Designing a nanobody against a hemerythrin-like domain

How do you bind a helical surface that mixes greasy side chains with charged ones? Covering the nonpolar parts pays, but any charge stripped of its water needs a partner in return. That is the problem posed by this hemerythrin-like domain-containing protein from Bacteroidota.

Target sequence: MNRTPIRRHPSLVALSKDHHFGLLLCWKIRTGFNRGISPGRMQNYVQYYFSEHLFDHFAWEERMVFTLLDEQDPLIKKALSQHRKLRKLYNQLESKPEKCEVSLGLIEELLENHIRFEERELFNHIQEVCSEAALDKLGNEINNEHISFKDEWNDVFWDKKK

Starting nanobody (VHH): QVQLVESGGGLVQAEGSLRLSCLVSGDLFRDNAVGWYRQAPGKQREFVARIYGESKTFYADSVRGRFTISKDNSKKTLYLQMGSLQPEDTAVYYCRLQAFDSYWGQGTQVTVSS

The predicted pose of the binder on its target:
Amino acid sequence: MNRTPIRRHPSLVALSKDHHFGLLLCWKIRTGFNRGISPGRMQNYVQYYFSEHLFDHFAWEERMVFTLLDEQDPLIKKALSQHRKLRKLYNQLESKPEKCEVSLGLIEELLENHIRFEERELFNHIQEVCSEAALDKLGNEINNEHISFKDEWNDVFWDKKK
Amino acid sequence: QVQLVESGGGLVQAEGSLRLSCLVSGDLFRDNAVGWYRQAPGKQREFVARIYGESKTFYADSVRGRFTISKDNSKKTLYLQMGSLQPEDTAVYYCRLQAFDSYWGQGTQVTVSS
């Protein structure tokens, strides 16, 4: 499905930039599968990405963004459910190595769906219904506390070699 | 420009078989994941099957053992062989190519009558 560009309110831009790295992770997993890269190499990167970035991003969203809406809002319930499922899939990577490929495939599908949902539905809804004062307060908190992901991974299995 | 065109949908009796095809234009077919999704009336679109590279396949539990995904790189065509069809398989079936972005076909209707 082709979509028009999203206009993101300044208060949410840092989180939307985080989402780009998440989509890139999904692409890296698909590329690894397409190239026949060892599942363990992909697992190691996914565990690095989740532990160094994604869980902090989820926690930030849950504390500061999702609380801008009613906790019974269907969009909030869906986002929280997807966060829980992704946490379970991460735990499965660690606890069930024989299911590594299955877990990686489920992670790339669910994470991409989750990011697209947040960008196209949840964040659009938040910036349309929340007051400008609430969004400005969120923006100030993000500017003071949010740390952008810095990818320092050395095993770049997704790069083509010459 | 990547374009995906599905074909092979139609009306089939329960327990029947159907083969879907998806012709993909452009240079992205060989090196990217391609797959099938479906959407029944009133439901969200759901994953059916995906193939990575030449032969790494994944299936939804609901179709495992009944459906087979394959591709022919020389023809730039993705296939879905559907067997033991049941009324609950009735849906619009979509082809998807997953590079960094996703590209979708227009869909082909599959209707399974009892």

All structures and outcomes here are computed predictions, and none is an experimental measurement. Numbering runs sequentially along each chain rather than following an antibody scheme, and every edit is to the binder.

The target offers a largely nonpolar stretch (L23, L24, W27), a mixed patch (R30, F33, N34) and an acid-rich helical face (E101, E108, E109, E112). The nanobody starts with CDR3 against the first, all three CDRs around the second, and basic side chains facing the third.

1. F58→L. This CDR2 phenylalanine rests against target F33 and E101. Predicted binding by the variant far surpasses that of the starting design, and the edit is kept. The leucine lies against target V102, G105 and L106 instead. Binder F47 also gains contact with target E109, while binder Y52 eases away from target N34. A smaller, branched hydrophobe probably fits better against the helix, where glycine leaves a shallow hollow.

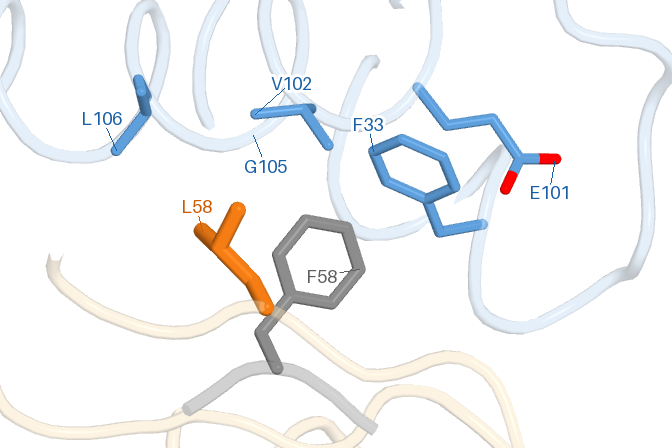
F58→L beside target F33, E101, V102, G105 and L106, with the old side chain gray, the new one orange and target residues blue. The close-ups each come from a single predicted structure, whose polar contacts are dashed; a bond that most other predictions lack is treated as absent in the text.

2. R50→K. The arginine, in CDR2, forms salt bridges with target E108 and E109. For this variant, the predicted affinity improves, so K50 joins L58 in the best design so far. Lysine makes the same salt bridges, so the contacts don't explain the gain. Its compact charged tip may simply be easier to accommodate.

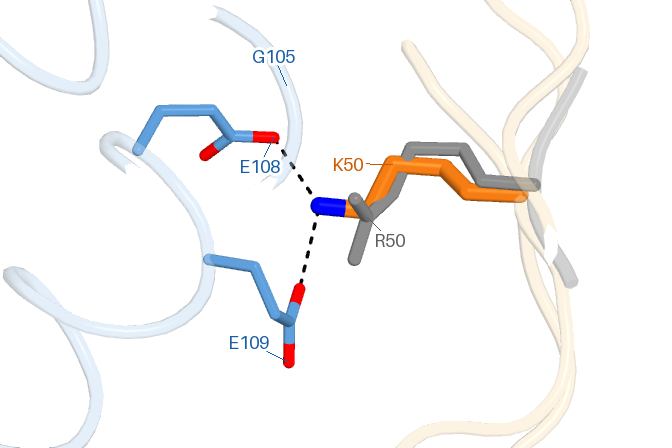
R50→K with target G105, E108 and E109.

3. K50→R + Q98→E + A99→P. K50 pairs with target E108 and E109, while in CDR3, Q98 leans on target R30 and A99 makes a backbone hydrogen bond to it. With these edits, the binder is expected to grip much more loosely than the best design so far. R50 and P99 preserve the old interactions, but binder L58 loses target V102. E98 gains a salt bridge and a backbone hydrogen bond to R30, yet sits close to target E108 and E112. Repulsion from those acids could contribute, as could undoing the lysine edit.

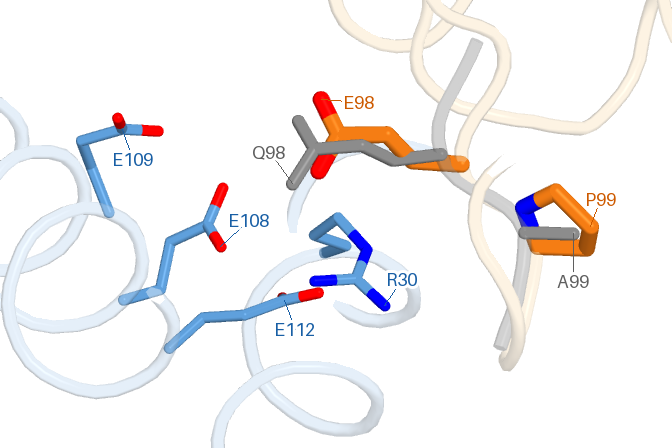
Q98→E + A99→P near target R30, E108, E109 and E112.

4. L58→R. The leucine covers target V102, G105 and L106. Predicted affinity for the target: much worse. Arginine keeps only the G105 contact. Binder F47 also comes off target E109, and a hydrogen bond from binder Q44 to target K78 disappears. Despite the acids nearby, this spot appears to be a nonpolar one that suits a long, charged side chain poorly.

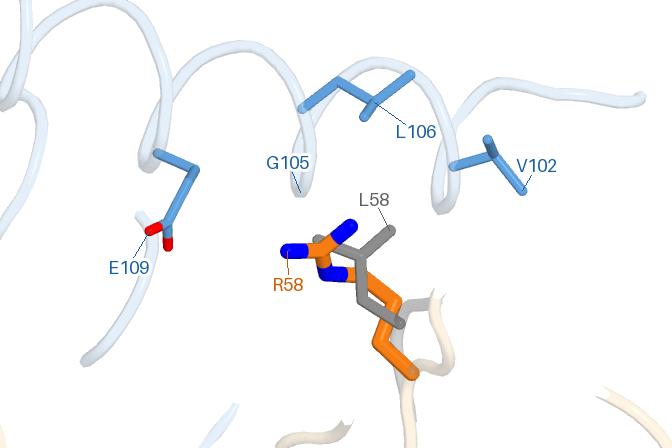
L58→R with target V102, G105, L106 and E109.

5. K50→R + L58→F + Q98→E. These residues contact, respectively, the target's E108/E109 pair, its V102/G105/L106 patch and R30. When the edits are introduced, the modelled complex is far weaker, and no reliable binding arrangement emerges. The variant amounts to the starting design plus Q98→E. That casts suspicion on the glutamate, although reversing both earlier gains presumably explains part of the drop.

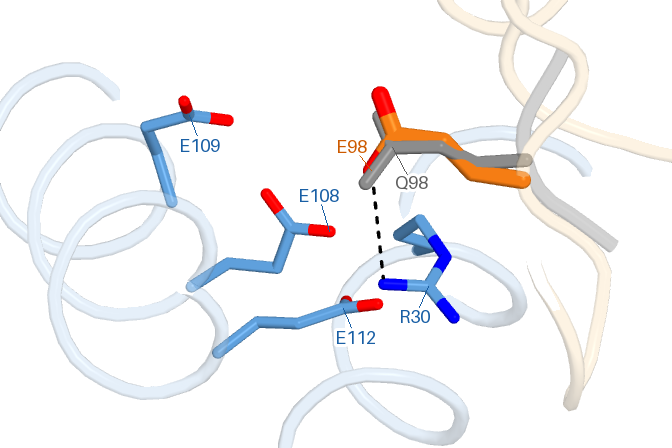
Q98→E near target R30, E108, E109 and E112.

6. Y52→L + K56→R + L58→Y. In CDR2, Y52 lies against target R30 and F33 and hydrogen-bonds to E108, K56 pairs with target E101, and L58 covers the patch around target G105. Against the best design so far, this variant likely loses on binding by a wide margin. Its placement is too uncertain to read contacts from. Removing a ring at 52 and adding one at 58 could each spoil the fit, but the three edits cannot be separated here.

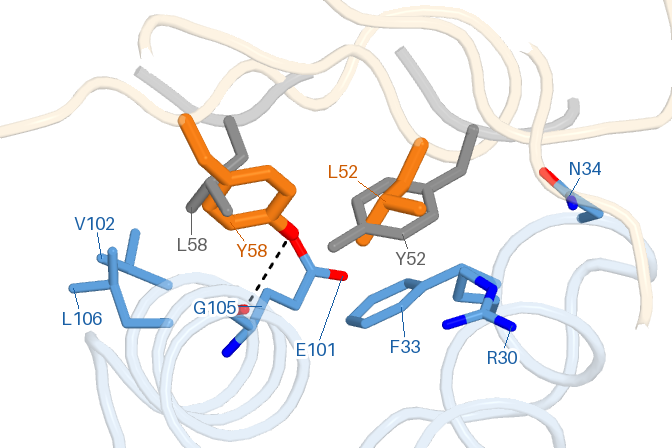
Y52→L + L58→Y among target R30, F33, N34, E101, V102, G105 and L106.

7. Y52→F. This removes just the hydroxyl that bonds to target E108 from the ring lying against target R30 and F33. Computed binding by the variant trails that of the best design so far. Phenylalanine still touches R30 and F33 but cannot make the hydrogen bond. The hydroxyl therefore seems useful, plausibly because it gives a partly covered carboxylate a partner.

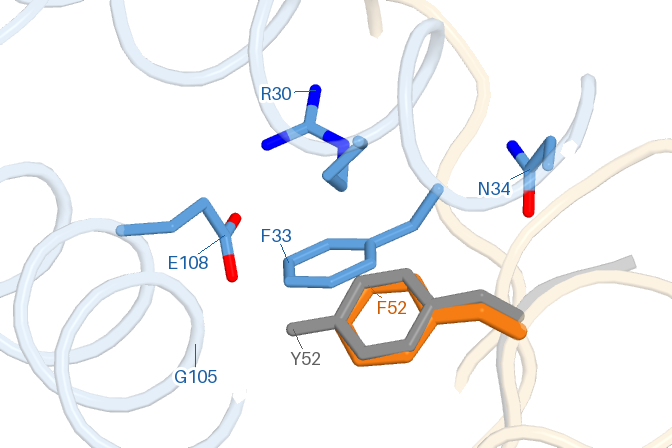
Y52→F with target R30, F33, N34, G105 and E108.

8. E54→T. This CDR2 glutamate has no consistent contact with the target. For the variant, the predicted affinity holds roughly steady, and the edit is not adopted. Threonine hydrogen-bonds to the backbone of target F33 and touches N34 and R35. New contacts need not bring a net gain, perhaps because water already satisfies polar groups at the rim of an interface.

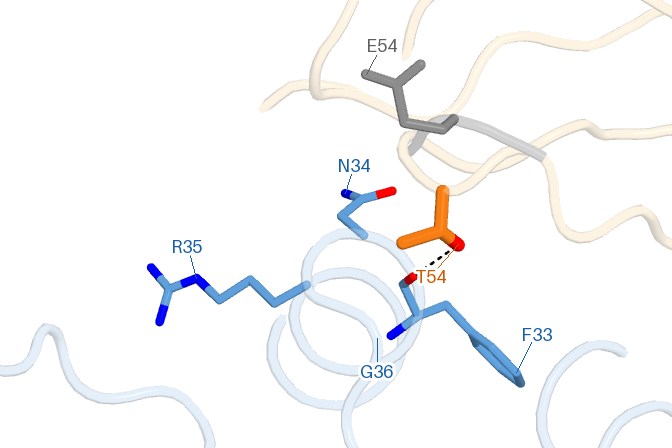
E54→T beside target F33, N34, R35 and G36.

9. E54→T + S55→G + A99→P. Neither CDR2 residue engages the target consistently, while A99 bonds through its backbone to target R30. Once these edits are made, the binder is predicted to grip more tightly, and all three carry forward. T54 again meets target F33, N34 and R35, and G55 makes no lasting contact. P99 keeps the bond to R30, and the backbones of binder Q98 and F100 now join in. Proline may hold CDR3 in a useful shape, and glycine may ease the CDR2 turn. E54→T did little alone, so the gain probably needs at least one of the others, but we cannot say which.

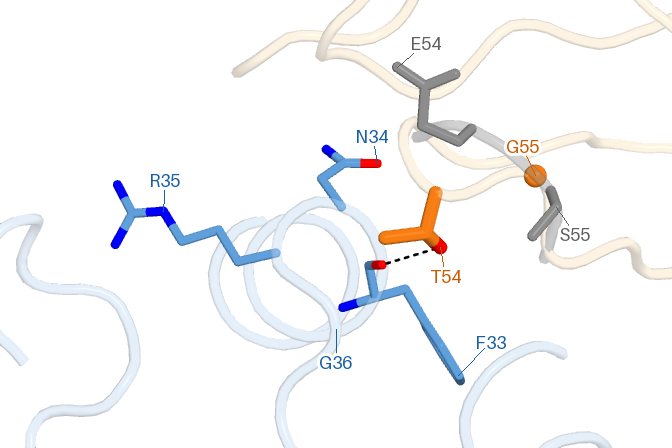
E54→T + S55→G beside target F33, N34, R35 and G36.

10. T54→G. The threonine bonds to the backbone of target F33 and touches N34 and R35. Predicted affinity for the target: about the same, so T54 stays. Glycine gives up those contacts and makes a backbone-to-backbone hydrogen bond with N34. The side chain at this position seems to matter little.

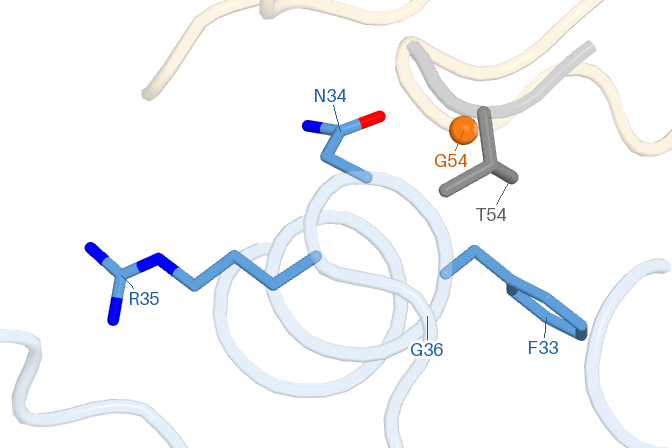
T54→G with target F33, N34, R35 and G36.

11. Y52→V. The tyrosine spans target R30, F33 and E108. When valine is introduced, the predicted complex is much weaker. Only the F33 contact survives at this position, and the nanobody shifts. Binder D31 and G53 lose their backbone bonds to target N34, with binder A33 and Q98 bonding there instead, and binder T54 moves from target F33 to E101. Valine is probably too short to support the original arrangement.

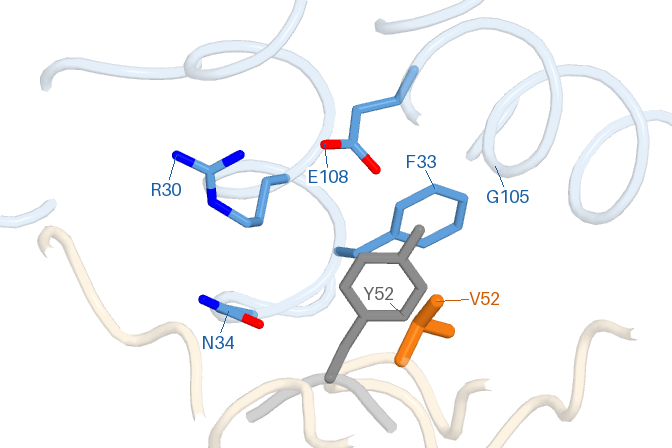
Y52→V with target R30, F33, N34, G105 and E108.

12. Y52→I. Here a larger branched hydrophobe replaces the ring that contacts target R30, F33 and E108. Against the best design so far, it likely loses heavily on binding. Isoleucine also reaches only F33, and the binder slips in a similar way, with its N32 and A33 meeting target N34 as its D31 and G53 let go. An extra carbon apparently cannot replace a flat ring with a polar tip.

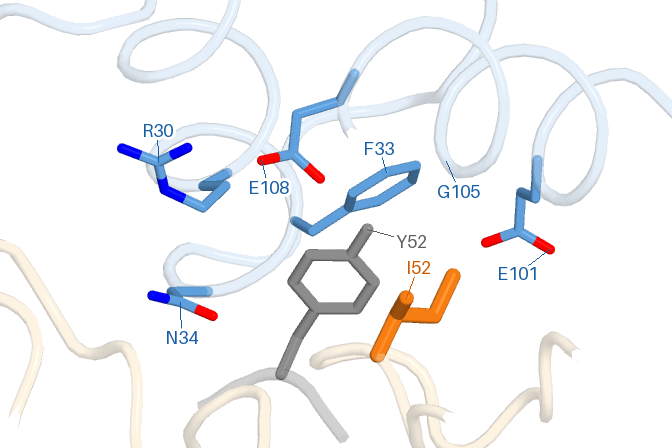
Y52→I with target R30, F33, N34, E101, G105 and E108.

13. A33→W. The binder's A33, in CDR1, only grazes target R30 and N34. Predicted binding by the variant falls far behind that of the best design so far, and the nanobody finds no dependable position on the target. Light contact need not mean spare room, and an indole probably crowds a spot where the proteins approach closely.

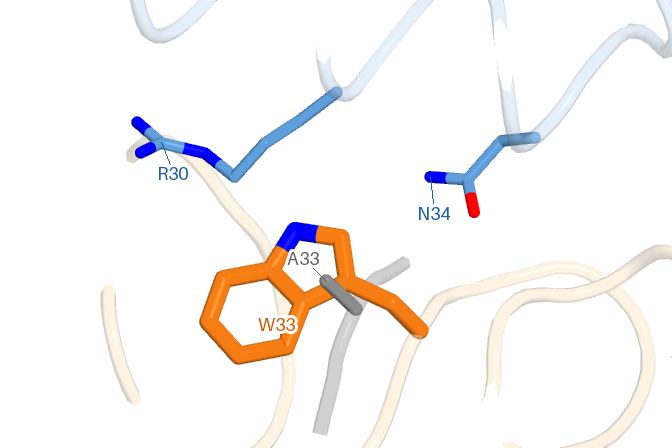
Binder A33→W near target R30 and N34.

14. A33→H. The same alanine, brushing target R30 and N34, now becomes a smaller, more polar ring than tryptophan. For this variant, the computed affinity declines sharply, again without a trustworthy docked structure. Two chemically different rings giving the same result suggests that bulk is the problem.

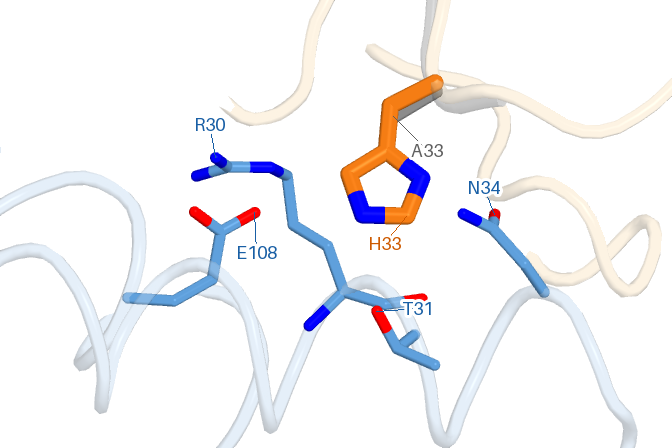
Binder A33→H, overlaid on the earlier design's pose, with target R30, T31, N34 and E108.

15. Y52→T. This trades the tyrosine touching target R30, F33 and E108 for a short side chain that also bears a hydroxyl. Once the edit is made, the binder is expected to hold on far more loosely. Threonine contacts only F33. Backbone bonds from binder D31 to target N34, and from binder Q98 and P99 to target R30, also disappear. A hydroxyl seems to help only if a ring carries it out to E108.

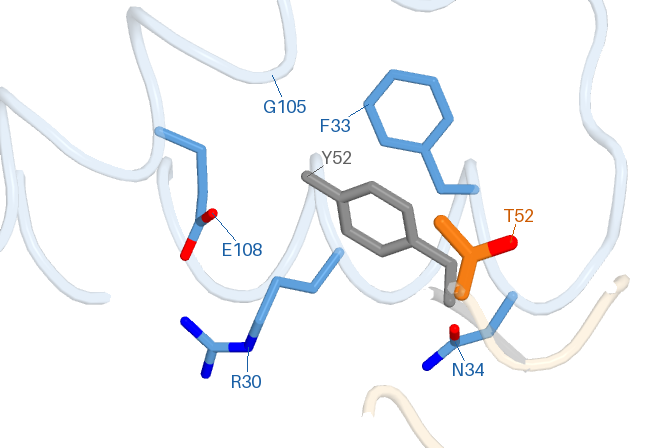
Y52→T with target R30, F33, N34, G105 and E108.

16. R96→K. At this stage the CDR3 arginine forms a salt bridge with target E112. Predicted affinity for the target: essentially maintained, and R96 stays. Lysine has no persistent target contact, but binder Q98 picks up a hydrogen bond to E112. Either that compensates, or the salt bridge was worth little.

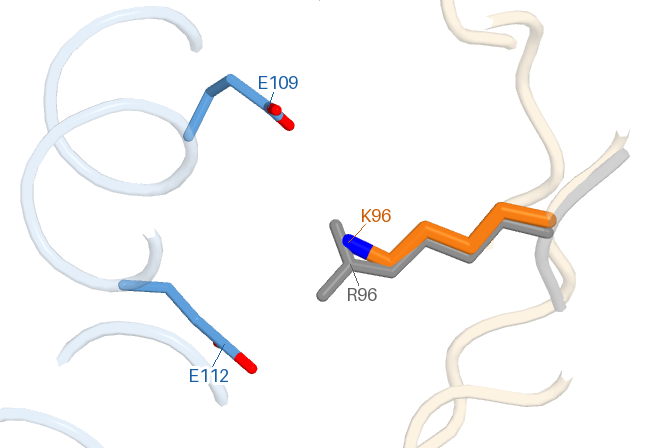
R96→K near target E109 and E112.

17. F100→Y. This CDR3 ring sits against target L23, L24 and W27, and its backbone bonds to target R30. When tyrosine is introduced, the modelled complex is about as tight as before, so F100 is retained. Y100 keeps the W27 contact and the backbone bond but leaves the leucines. Those retained interactions may be the more important ones.

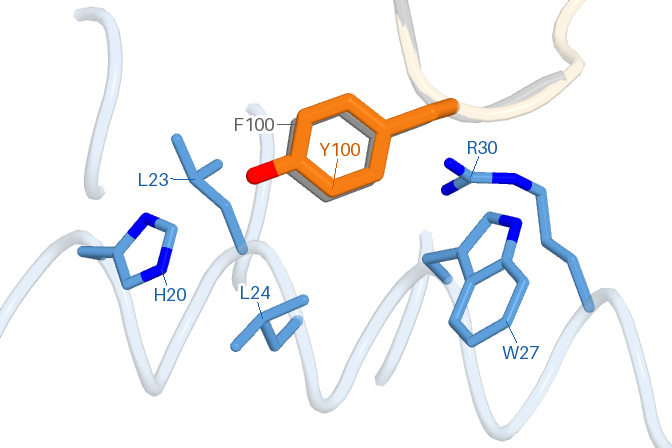
F100→Y with target H20, L23, L24, W27 and R30.

The best design overall is variant 9, carrying R50→K + E54→T + S55→G + F58→L + A99→P. It is predicted to bind far better than the start, with a confidently modelled interface.

Final sequence: QVQLVESGGGLVQAEGSLRLSCLVSGDLFRDNAVGWYRQAPGKQREFVAKIYGTGKTLYADSVRGRFTISKDNSKKTLYLQMGSLQPEDTAVYYCRLQPFDSYWGQGTQVTVSS

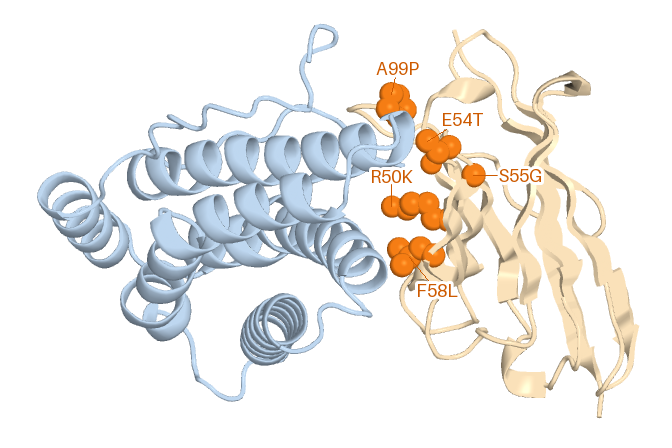
The whole final complex, with the target pale blue, the binder pale orange and side chains that differ from the start as orange spheres.

So what does this target want? The predictions favor a well-fitted CDR2. That means tyrosine at binder 52, with its ring against target R30 and F33 and its hydroxyl on E108, and a compact hydrophobe, leucine, at binder 58 over target V102, G105 and L106. At binder 50, lysine is preferred to arginine for pairing with target E108 and E109.

Around that core, the favored design bonds to target R30 through the backbone of binder 98 to 100, and to target N34 through the backbone of binder D31 and G53. It includes G55 and P99, though their separate contributions are unresolved. Binder 54 tolerates threonine or glycine, 96 either arginine or lysine, and 100 either phenylalanine or tyrosine against target W27.

The predictions argue against short or aliphatic replacements at binder 52, arginine or phenylalanine at 58, and bulky rings at binder 33. An acid at binder 98, close to target E108 and E112, also looks best avoided, although it was only tested alongside other edits.